User: This site mixes greasy helical surfaces with acidic and basic side chains, so a binder must cover hydrophobic patches without stranding charges. The target is an ECF-subfamily RNA polymerase sigma-70 factor from Bacillaceae, possibly just one domain, and the binder is a 65-residue minibinder.

Target sequence: MKGGVKMTDEELVQAILDGDDEAMKELHGRYVHGIFQYLYIQMNDYHDAQELLQDVMHKAARKLATFKGDSTFKTWLFAIAKYAVIDYYRTRNKKRRSTAVEDSTLEEVAESGESAERTVMRQMETESVMTTISNLPESYRDVLHLRFVEGFSIKETAKVMGKTSMSVKALQKRARAELVDRMGNEVTAYE

Starting binder: EKKSFKKIIKKAIKTLLQLLAKYSSSDKKDSKHSQFQFFFLTYLLMILINMIRDDDDDDDDDDDD

Modelled complex:
């Protein structure tokens, strides 16, 4: 028995720095799913999210000795993930600028053949749910996820986002209002 | 106006639960599209439920009655 009591994240970090590989597996297992979920909702691409997950976890492991406990480990880890998302979009925007025009032109030609109304209706239901989240401004998706999926406090969210607590409160209020407005439209369309 | 938000959120939760039940019973074979839909339905449910909880806590903190 490993002492019987669940170790805190901070205790696991110390054990890892002392060379305990089982502590590394435990800490990784605590957060890998949550980090993947965060990346996936930000990117809407399963394979890109998996690739970025590896980068985030690798960077966190490399930087582990720099974790000073000024924040919780969860807060520190999600800050690394947020910077990885920022870098992803900066790189993707550059890549999209060089190739995206060709792709969008080609895709519009492929609408022939199966434009059965049933297929379109099924896709519209799916896109309706997906666009509720994905069409929110990036900062709205961010604050809603950190506050309501990961359960970060306003202060912790502010640390992850690099904003003040007041800014996060205002942002959250706007993000909630926008989500509720879109959900009101979706509920009406479903009935 | 806060009560209006709660009412819409609760109605949205009910609607999403109905969609999830319909989705689960019709065709759950693992297409990548179907897994994507299921993820977003449950994700959106999680946000809405926790928004309700946060409103209740904020009201208690702000308006000590």
């Amino acid at each position: 028995m490993k002492g019987g009591v669940k170790m805190t994240d901070e205790e696991l970090v110390q054990a890892i720095l002392d060379g305990d590989d089982e502590a590394m597996k435990e800490l990784h297992g605590r957060y890998v799913h949550g980090i993947f979920q965060y990346l996936y909702i930000q990117m809407n691409d399963y394979h890109d999210a998996q690739e970025l997950l590896q980068d985030v976890m690798h960077k966190a492991a490399r930087k582990l000795a720099t974790f000073k406990g000024d924040s919780t480990f969860k807060t520190w880890l999600f800050a690394i993930a947020k910077y990885a998302v920022i870098d992803y979009y900066r790189t993707r925007n550059k890549k999209r600028r060089s190739t995206a025009v060709e792709d969008s032109t080609l895709e519009e030609v492929a609408e022939s053949g199966e434009s059965a109304e049933r297929t379109v209706m099924r896709q519209m239901e799916t896109e309706s749910v997906m666009t509720t989240i994905s069409n929110l401004p990036e900062s709205y998706r961010d604050v809603l996820h950190l506050r309501f999926v990961e359960g970060f406090s306003i202060k912790e969210t502010a640390k992850v986002m690099g904003k003040t607590s007041m800014s996060v409160k205002a942002l959250q209020k706007r993000a909630r209002a926008e989500l509720v407005d879109r959900m009101g439209n979706e509920v009406t369309a479903y009935e | 106006e806060k009560k209006s938000f709660k009412k819409i959120i609760k109605k949205a939760i009910k609607t999403l639960l109905q969609l999830l039940a319909k989705y689960s019973s019709s065709d759950k074979k693992d297409s990548k599209h179907s897994q994507f839909q299921f993820f977003f339905l449950t994700y959106l449910l999680m946000i809405l439920i926790n928004m309700i909880r946060d409103d209740d806590d904020d009201d208690d903190d702000d308006d000590d009655d």

How does it sit?

Expert: All structures and outcomes here are computed predictions, not measurements. The binder's first helix lies along target V180, M183, V187 and Y190. Its second runs from target Y40 and M130 to F148 and R176, followed by an acidic tail. Each candidate is compared with the baseline, the best design so far.

User: Take binder K11→R and Q18→R. K11 rests on target V187, while Q18 has no lasting partner. What happens?

Expert: Predicted stability is about the same, so the baseline stays. R11 keeps target V187 and R18 only grazes Y190. Neither forms a salt bridge, which may explain the indifference.

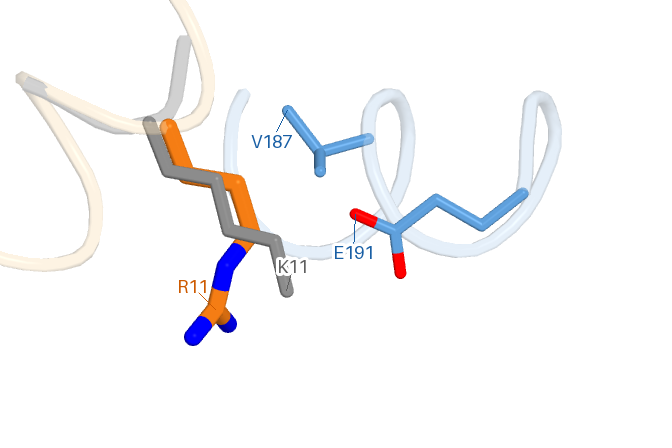
K11→R near target V187 and E191, with the old side chain gray, the new one orange and target residues blue. In every panel, a dashed line is a polar contact in that particular model; the text counts only contacts that most of the models share.

User: What about F36→M and L44→R? Binder F36 touches target Y40 and M130, and L44 meets I133, L179 and M183.

Expert: The pair is predicted to destabilize the complex. M36 loses target M130. R44 hydrogen-bonds to target T132 and the S128 backbone and pairs with E186, but leaves I133 and L179. The polar gains probably fail to repay the lost packing.

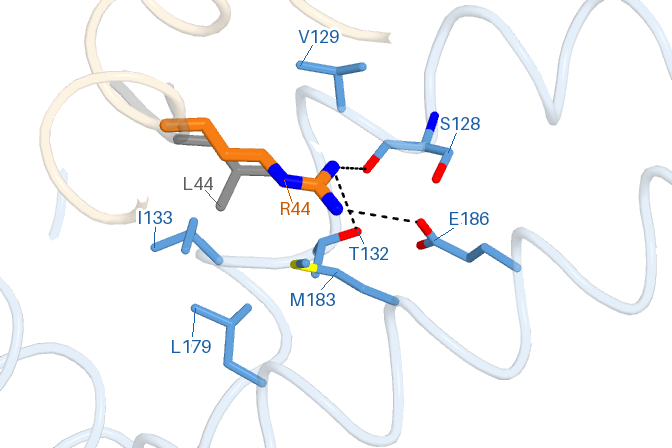
L44→R among target S128, V129, T132, I133, L179, M183 and E186.

User: Consider K11→R, A12→I, F40→M and D65→N. Binder K11 touches target V187, A12 touches M183, and F40 meets I41, M130 and I133. D65 is free.

Expert: Together they are predicted to stabilize the complex, and all four enter the baseline. I12 spreads across target V180, M183, G184 and V187, and R11 forms a salt bridge with E191. M40 retains target M130 and I133, while N65 stays free. Isoleucine plausibly fills space that alanine leaves empty, though no change is isolated.

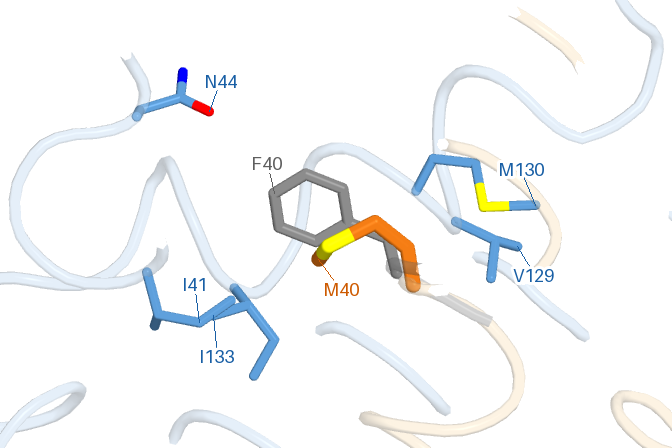
F40→M beside target I41, N44, V129, M130 and I133.

User: And D55→S with D63→L? Binder D55 forms a salt bridge with target R176, and D63 has no partner.

Expert: The prediction hardly moves, and neither is kept. S55 merely brushes target R176, and L63 stays unengaged. That bridge seems dispensable, perhaps because binder D54 also pairs with R176.

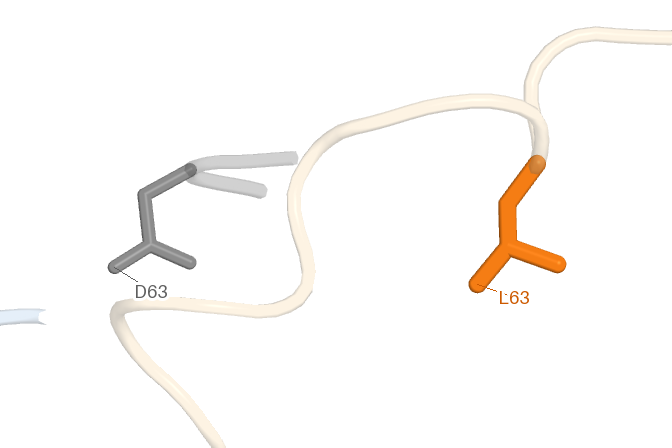
D63→L, with the old binder overlaid on the new pose and no target residue near enough to draw.

User: Now L41→E, I47→V, L48→W and D55→Y. Binder L41 touches target M130, I47 meets F148 and V149, L48 grazes L179, and D55 pairs with R176.

Expert: A large destabilization is predicted, and the binder cannot be placed reliably. A carboxylate against methionine or an oversized tryptophan could be responsible, but there are no trustworthy contacts to decide.

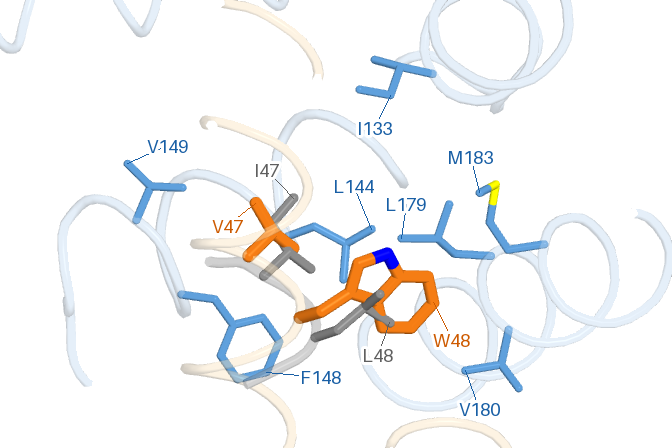
I47→V and L48→W near target I133, L144, F148, V149, L179, V180 and M183.

User: How do D54→Y and D62→E fare? Binder D54 pairs with target R147 and R176 and touches F148, while D62 brushes K173.

Expert: They leave predicted stability essentially level, and the baseline stands. Y54 keeps target F148 but gives up the salt bridges, and E62 touches nothing consistently. Binder D58 picks up target R147, so neighboring acids may compensate.

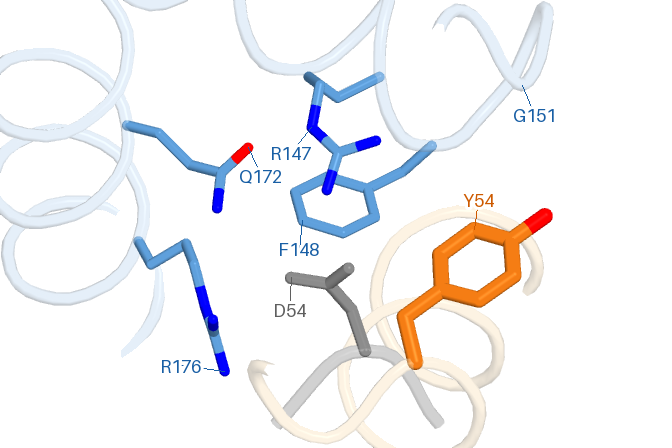
D54→Y beside target R147, F148, G151, Q172 and R176.

User: Try L16→E and L19→I. Binder L16 lies against target M183, and L19 against Y190.

Expert: This candidate is predicted to destabilize the complex severely. E16 sits against target V129 and M183, I19 leaves Y190, and binder R11 loses its salt bridge. Stripping water from a carboxylate between nonpolar side chains is a likely cost.

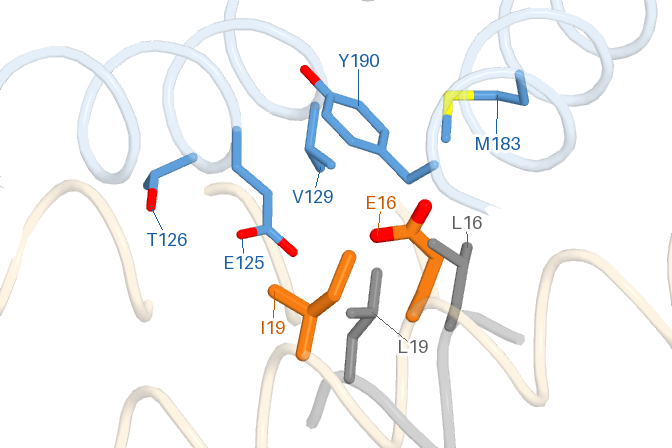
L16→E and L19→I near target E125, T126, V129, M183 and Y190.

User: What of L16→Y, H33→V, L44→I and D54→Y? Binder L16 touches target M183, H33 is free, and L44 meets V129, I133 and M183. D54 contacts target R147, F148 and R176.

Expert: The complex is predicted to be destabilized. Y16 touches target V129 and M183, I44 keeps leucine's partners, V33 stays free, and Y54 loses its bridges. Since D54→Y is tolerated earlier, suspicion falls on the others, but the contacts offer no clear explanation.

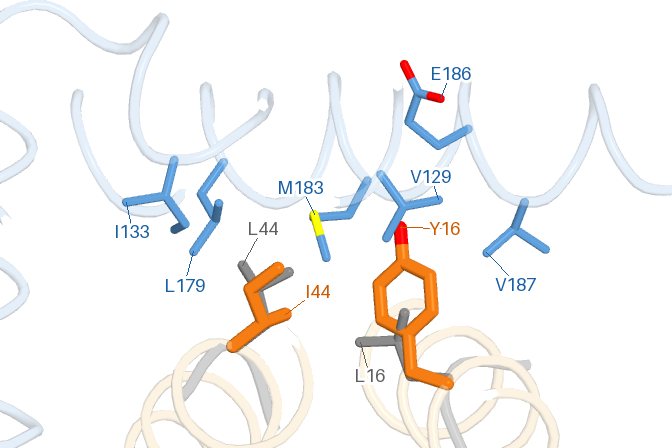
L44→I and L16→Y among target V129, I133, L179, M183, E186 and V187.

User: Suppose F5→A and L19→N. Binder F5 covers target R176, A177 and V180, and L19 touches Y190.

Expert: Destabilization is predicted. A5 scarcely reaches target V180, and N19 trades Y190 for a hydrogen bond to E125. Binder I12 also loses target V180 and G184, suggesting that the first helix sits less snugly.

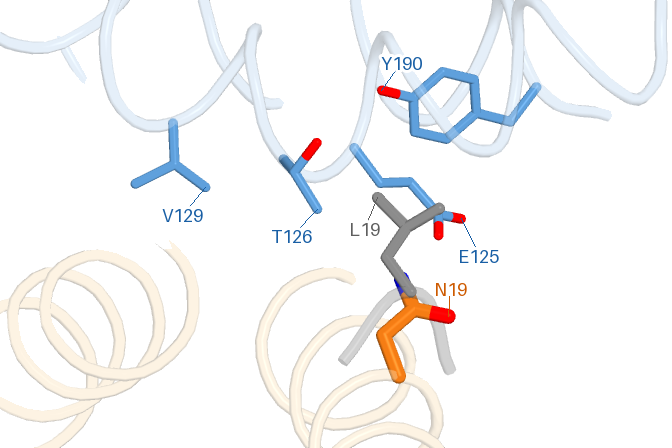
L19→N near target E125, T126, V129 and Y190.

User: What do L19→I and M40→W do? Binder L19 rests on target Y190, and M40 on M130 and I133.

Expert: They make little predicted difference and are not adopted. I19 keeps target Y190, while W40 holds methionine's partners and adds I41. Position 40 apparently has room for bulk. Tolerance of I19 here also points toward E16 as the problem in their earlier pairing.

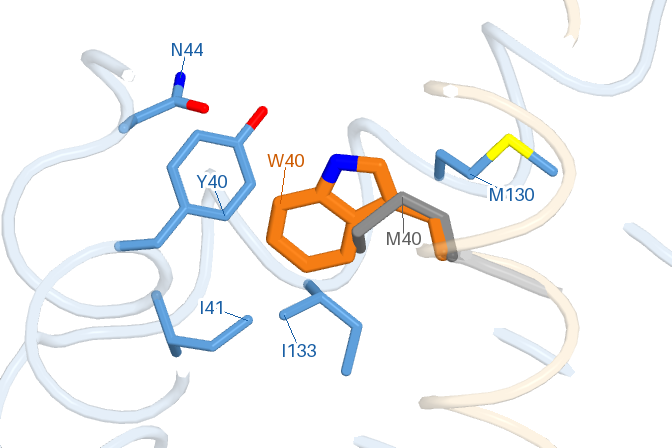
M40→W beside target Y40, I41, N44, M130 and I133.

User: Then L44→N and L48→F? Binder L44 contacts target V129, I133 and M183, while L48 only skims L179.

Expert: These are predicted to stabilize the complex, and both join the baseline. N44 hydrogen-bonds to the backbone of target M130, and F48 settles against L179 and M183. The ring may take over hydrophobic coverage while the short amide finds a polar partner, though their contributions cannot be separated.

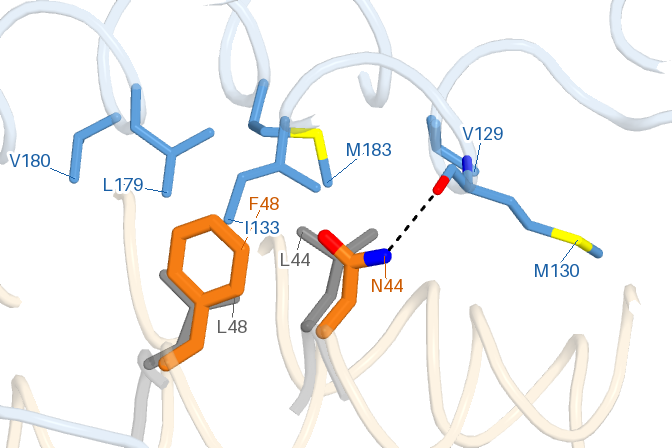
L44→N and L48→F among target V129, M130, I133, L179, V180 and M183.

User: Consider I12→L, F39→I, Y43→F and F48→I. Binder I12 spans target V180, M183, G184 and V187, F39 touches Q37 and Y40, and F48 meets L179 and M183. Y43 contacts target I41, I133 and V149 and hydrogen-bonds to H145.

Expert: They are predicted to destabilize the complex greatly, leaving no dependable arrangement. Although they look conservative, they remove a hydrogen-bonding hydroxyl and two rings and alter the branching at position 12. Any of these could matter.

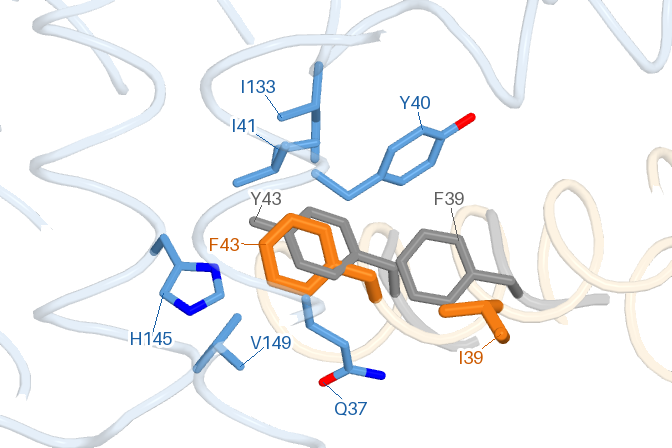
Y43→F and F39→I near target Q37, Y40, I41, I133, H145 and V149.

User: And I9→K, L19→P, D61→E and N65→F? Binder I9 touches target V180 and L19 touches Y190, while both tail residues are free.

Expert: The prediction is a heavy destabilization, with the binder's position uncertain. Proline tends to break helices, and lysine puts charge at a nonpolar contact, so these are likelier causes than the tail changes.

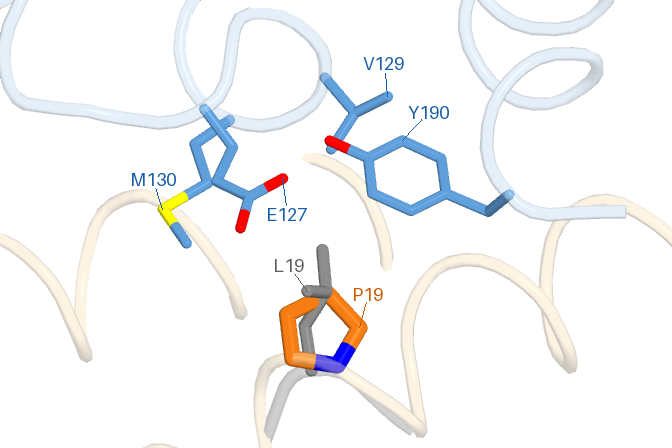
L19→P overlaid on the baseline pose, near target E127, V129, M130 and Y190.

User: What about I12→L with D60→F? Binder I12 covers target V180, M183, G184 and V187, and D60 has no partner.

Expert: This pair is predicted to destabilize the complex sharply. L12 keeps target M183 and V187 but loses V180 and G184, and binder F5 slips off A177. F60 only brushes target K169. Isoleucine's branching near the backbone probably fits this surface better, although the tail change may contribute.

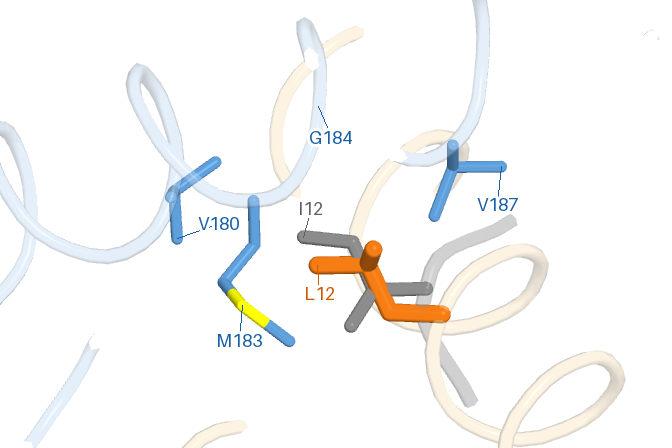
I12→L against target V180, M183, G184 and V187.

User: Take F5→V, L16→Y, Y23→Q and D60→G. Binder F5 covers target R176, A177 and V180, and L16 grazes V129 and M183. Y23 touches target M130 and hydrogen-bonds to E127, while D60 is free.

Expert: Strong destabilization is predicted. V5 retains only glancing contact, Q23 loses its partners, and G60 has none. Y16 gains a hydrogen bond to the backbone of target V129, but the lost aromatic contacts plausibly outweigh it.

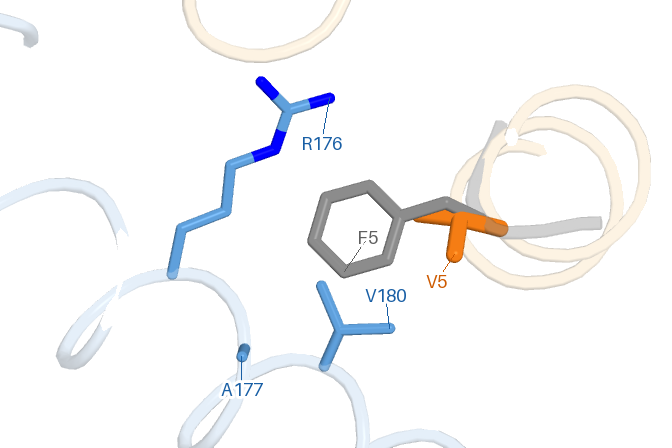
F5→V beside target R176, A177 and V180.

User: How about I12→L, N50→L, D63→Q and N65→M? Binder I12 sits on target V180, M183, G184 and V187, and N50 touches F148 and hydrogen-bonds to its backbone. The tail residues are unengaged.

Expert: The complex is predicted to be greatly destabilized, and no credible placement emerges. Leucine cannot make asparagine's side-chain hydrogen bond, and I12→L again accompanies a large loss, so both are suspects.

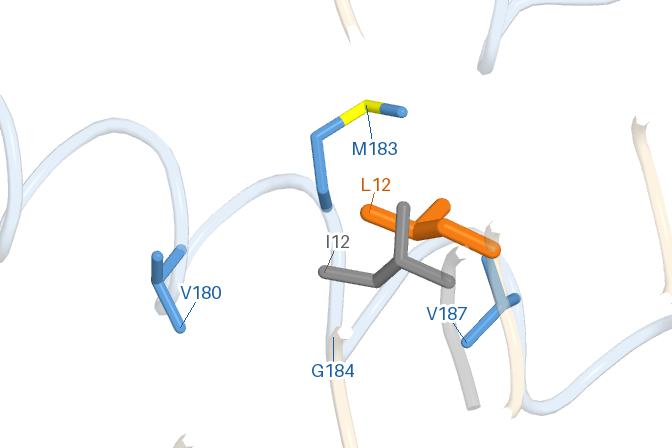
I12→L overlaid on the baseline pose, near target V180, M183, G184 and V187.

User: And L16→F, Y23→E, N44→Q and M51→F? Binder L16 skims target V129 and M183, and Y23 engages E127 and M130. N44 hydrogen-bonds to the target M130 backbone, and M51 touches F148 and R176.

Expert: They are predicted to destabilize the complex drastically, with the binding geometry unresolved. E23 could repel target E127, glutamine may overshoot the backbone, and the rings could crowd the interface. These remain guesses.

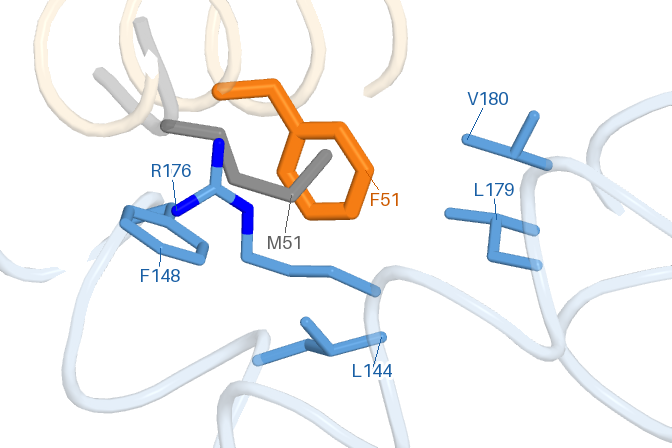
M51→F among target L144, F148, R176, L179 and V180.

User: Which design comes out best?

Expert: The one carrying K11→R, A12→I, F40→M, L44→N, L48→F and D65→N. Its interface is confidently modelled, and the complex is predicted to be far more stable than at the start.

Its sequence: EKKSFKKIIKRIIKTLLQLLAKYSSSDKKDSKHSQFQFFMLTYNLMIFINMIRDDDDDDDDDDDN

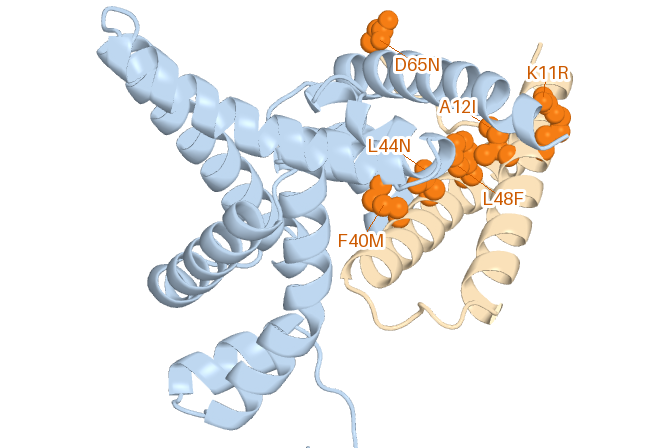
The whole final complex, with the target pale blue, the binder pale orange and side chains differing from the start as orange spheres.

User: So what does this target want from a binder?

Expert: The predictions favor a hydrophobic first helix, with binder F5, I9 and especially I12 covering the surface around target V180, and leucine or isoleucine at 19 against Y190. Binder R11 and Y23 add polar links to target E191 and E127.

On the second helix, they favor N44 at the target M130 backbone together with F48 against L179 and M183. Binder F36, F39, Y43, I47, N50 and M51 extend the interface, with Y43 and N50 supplying hydrogen bonds, though none is tested alone. Position 40 accepts methionine or tryptophan, and the salt bridges at 54 and 55 each seem replaceable.

The predictions disfavor leucine at 12, small residues at 5, glutamate or aromatics at 16, proline at 19, loss of the tyrosine at 23, and charge at nonpolar contacts. Because the changes come in groups, each warning is an inference.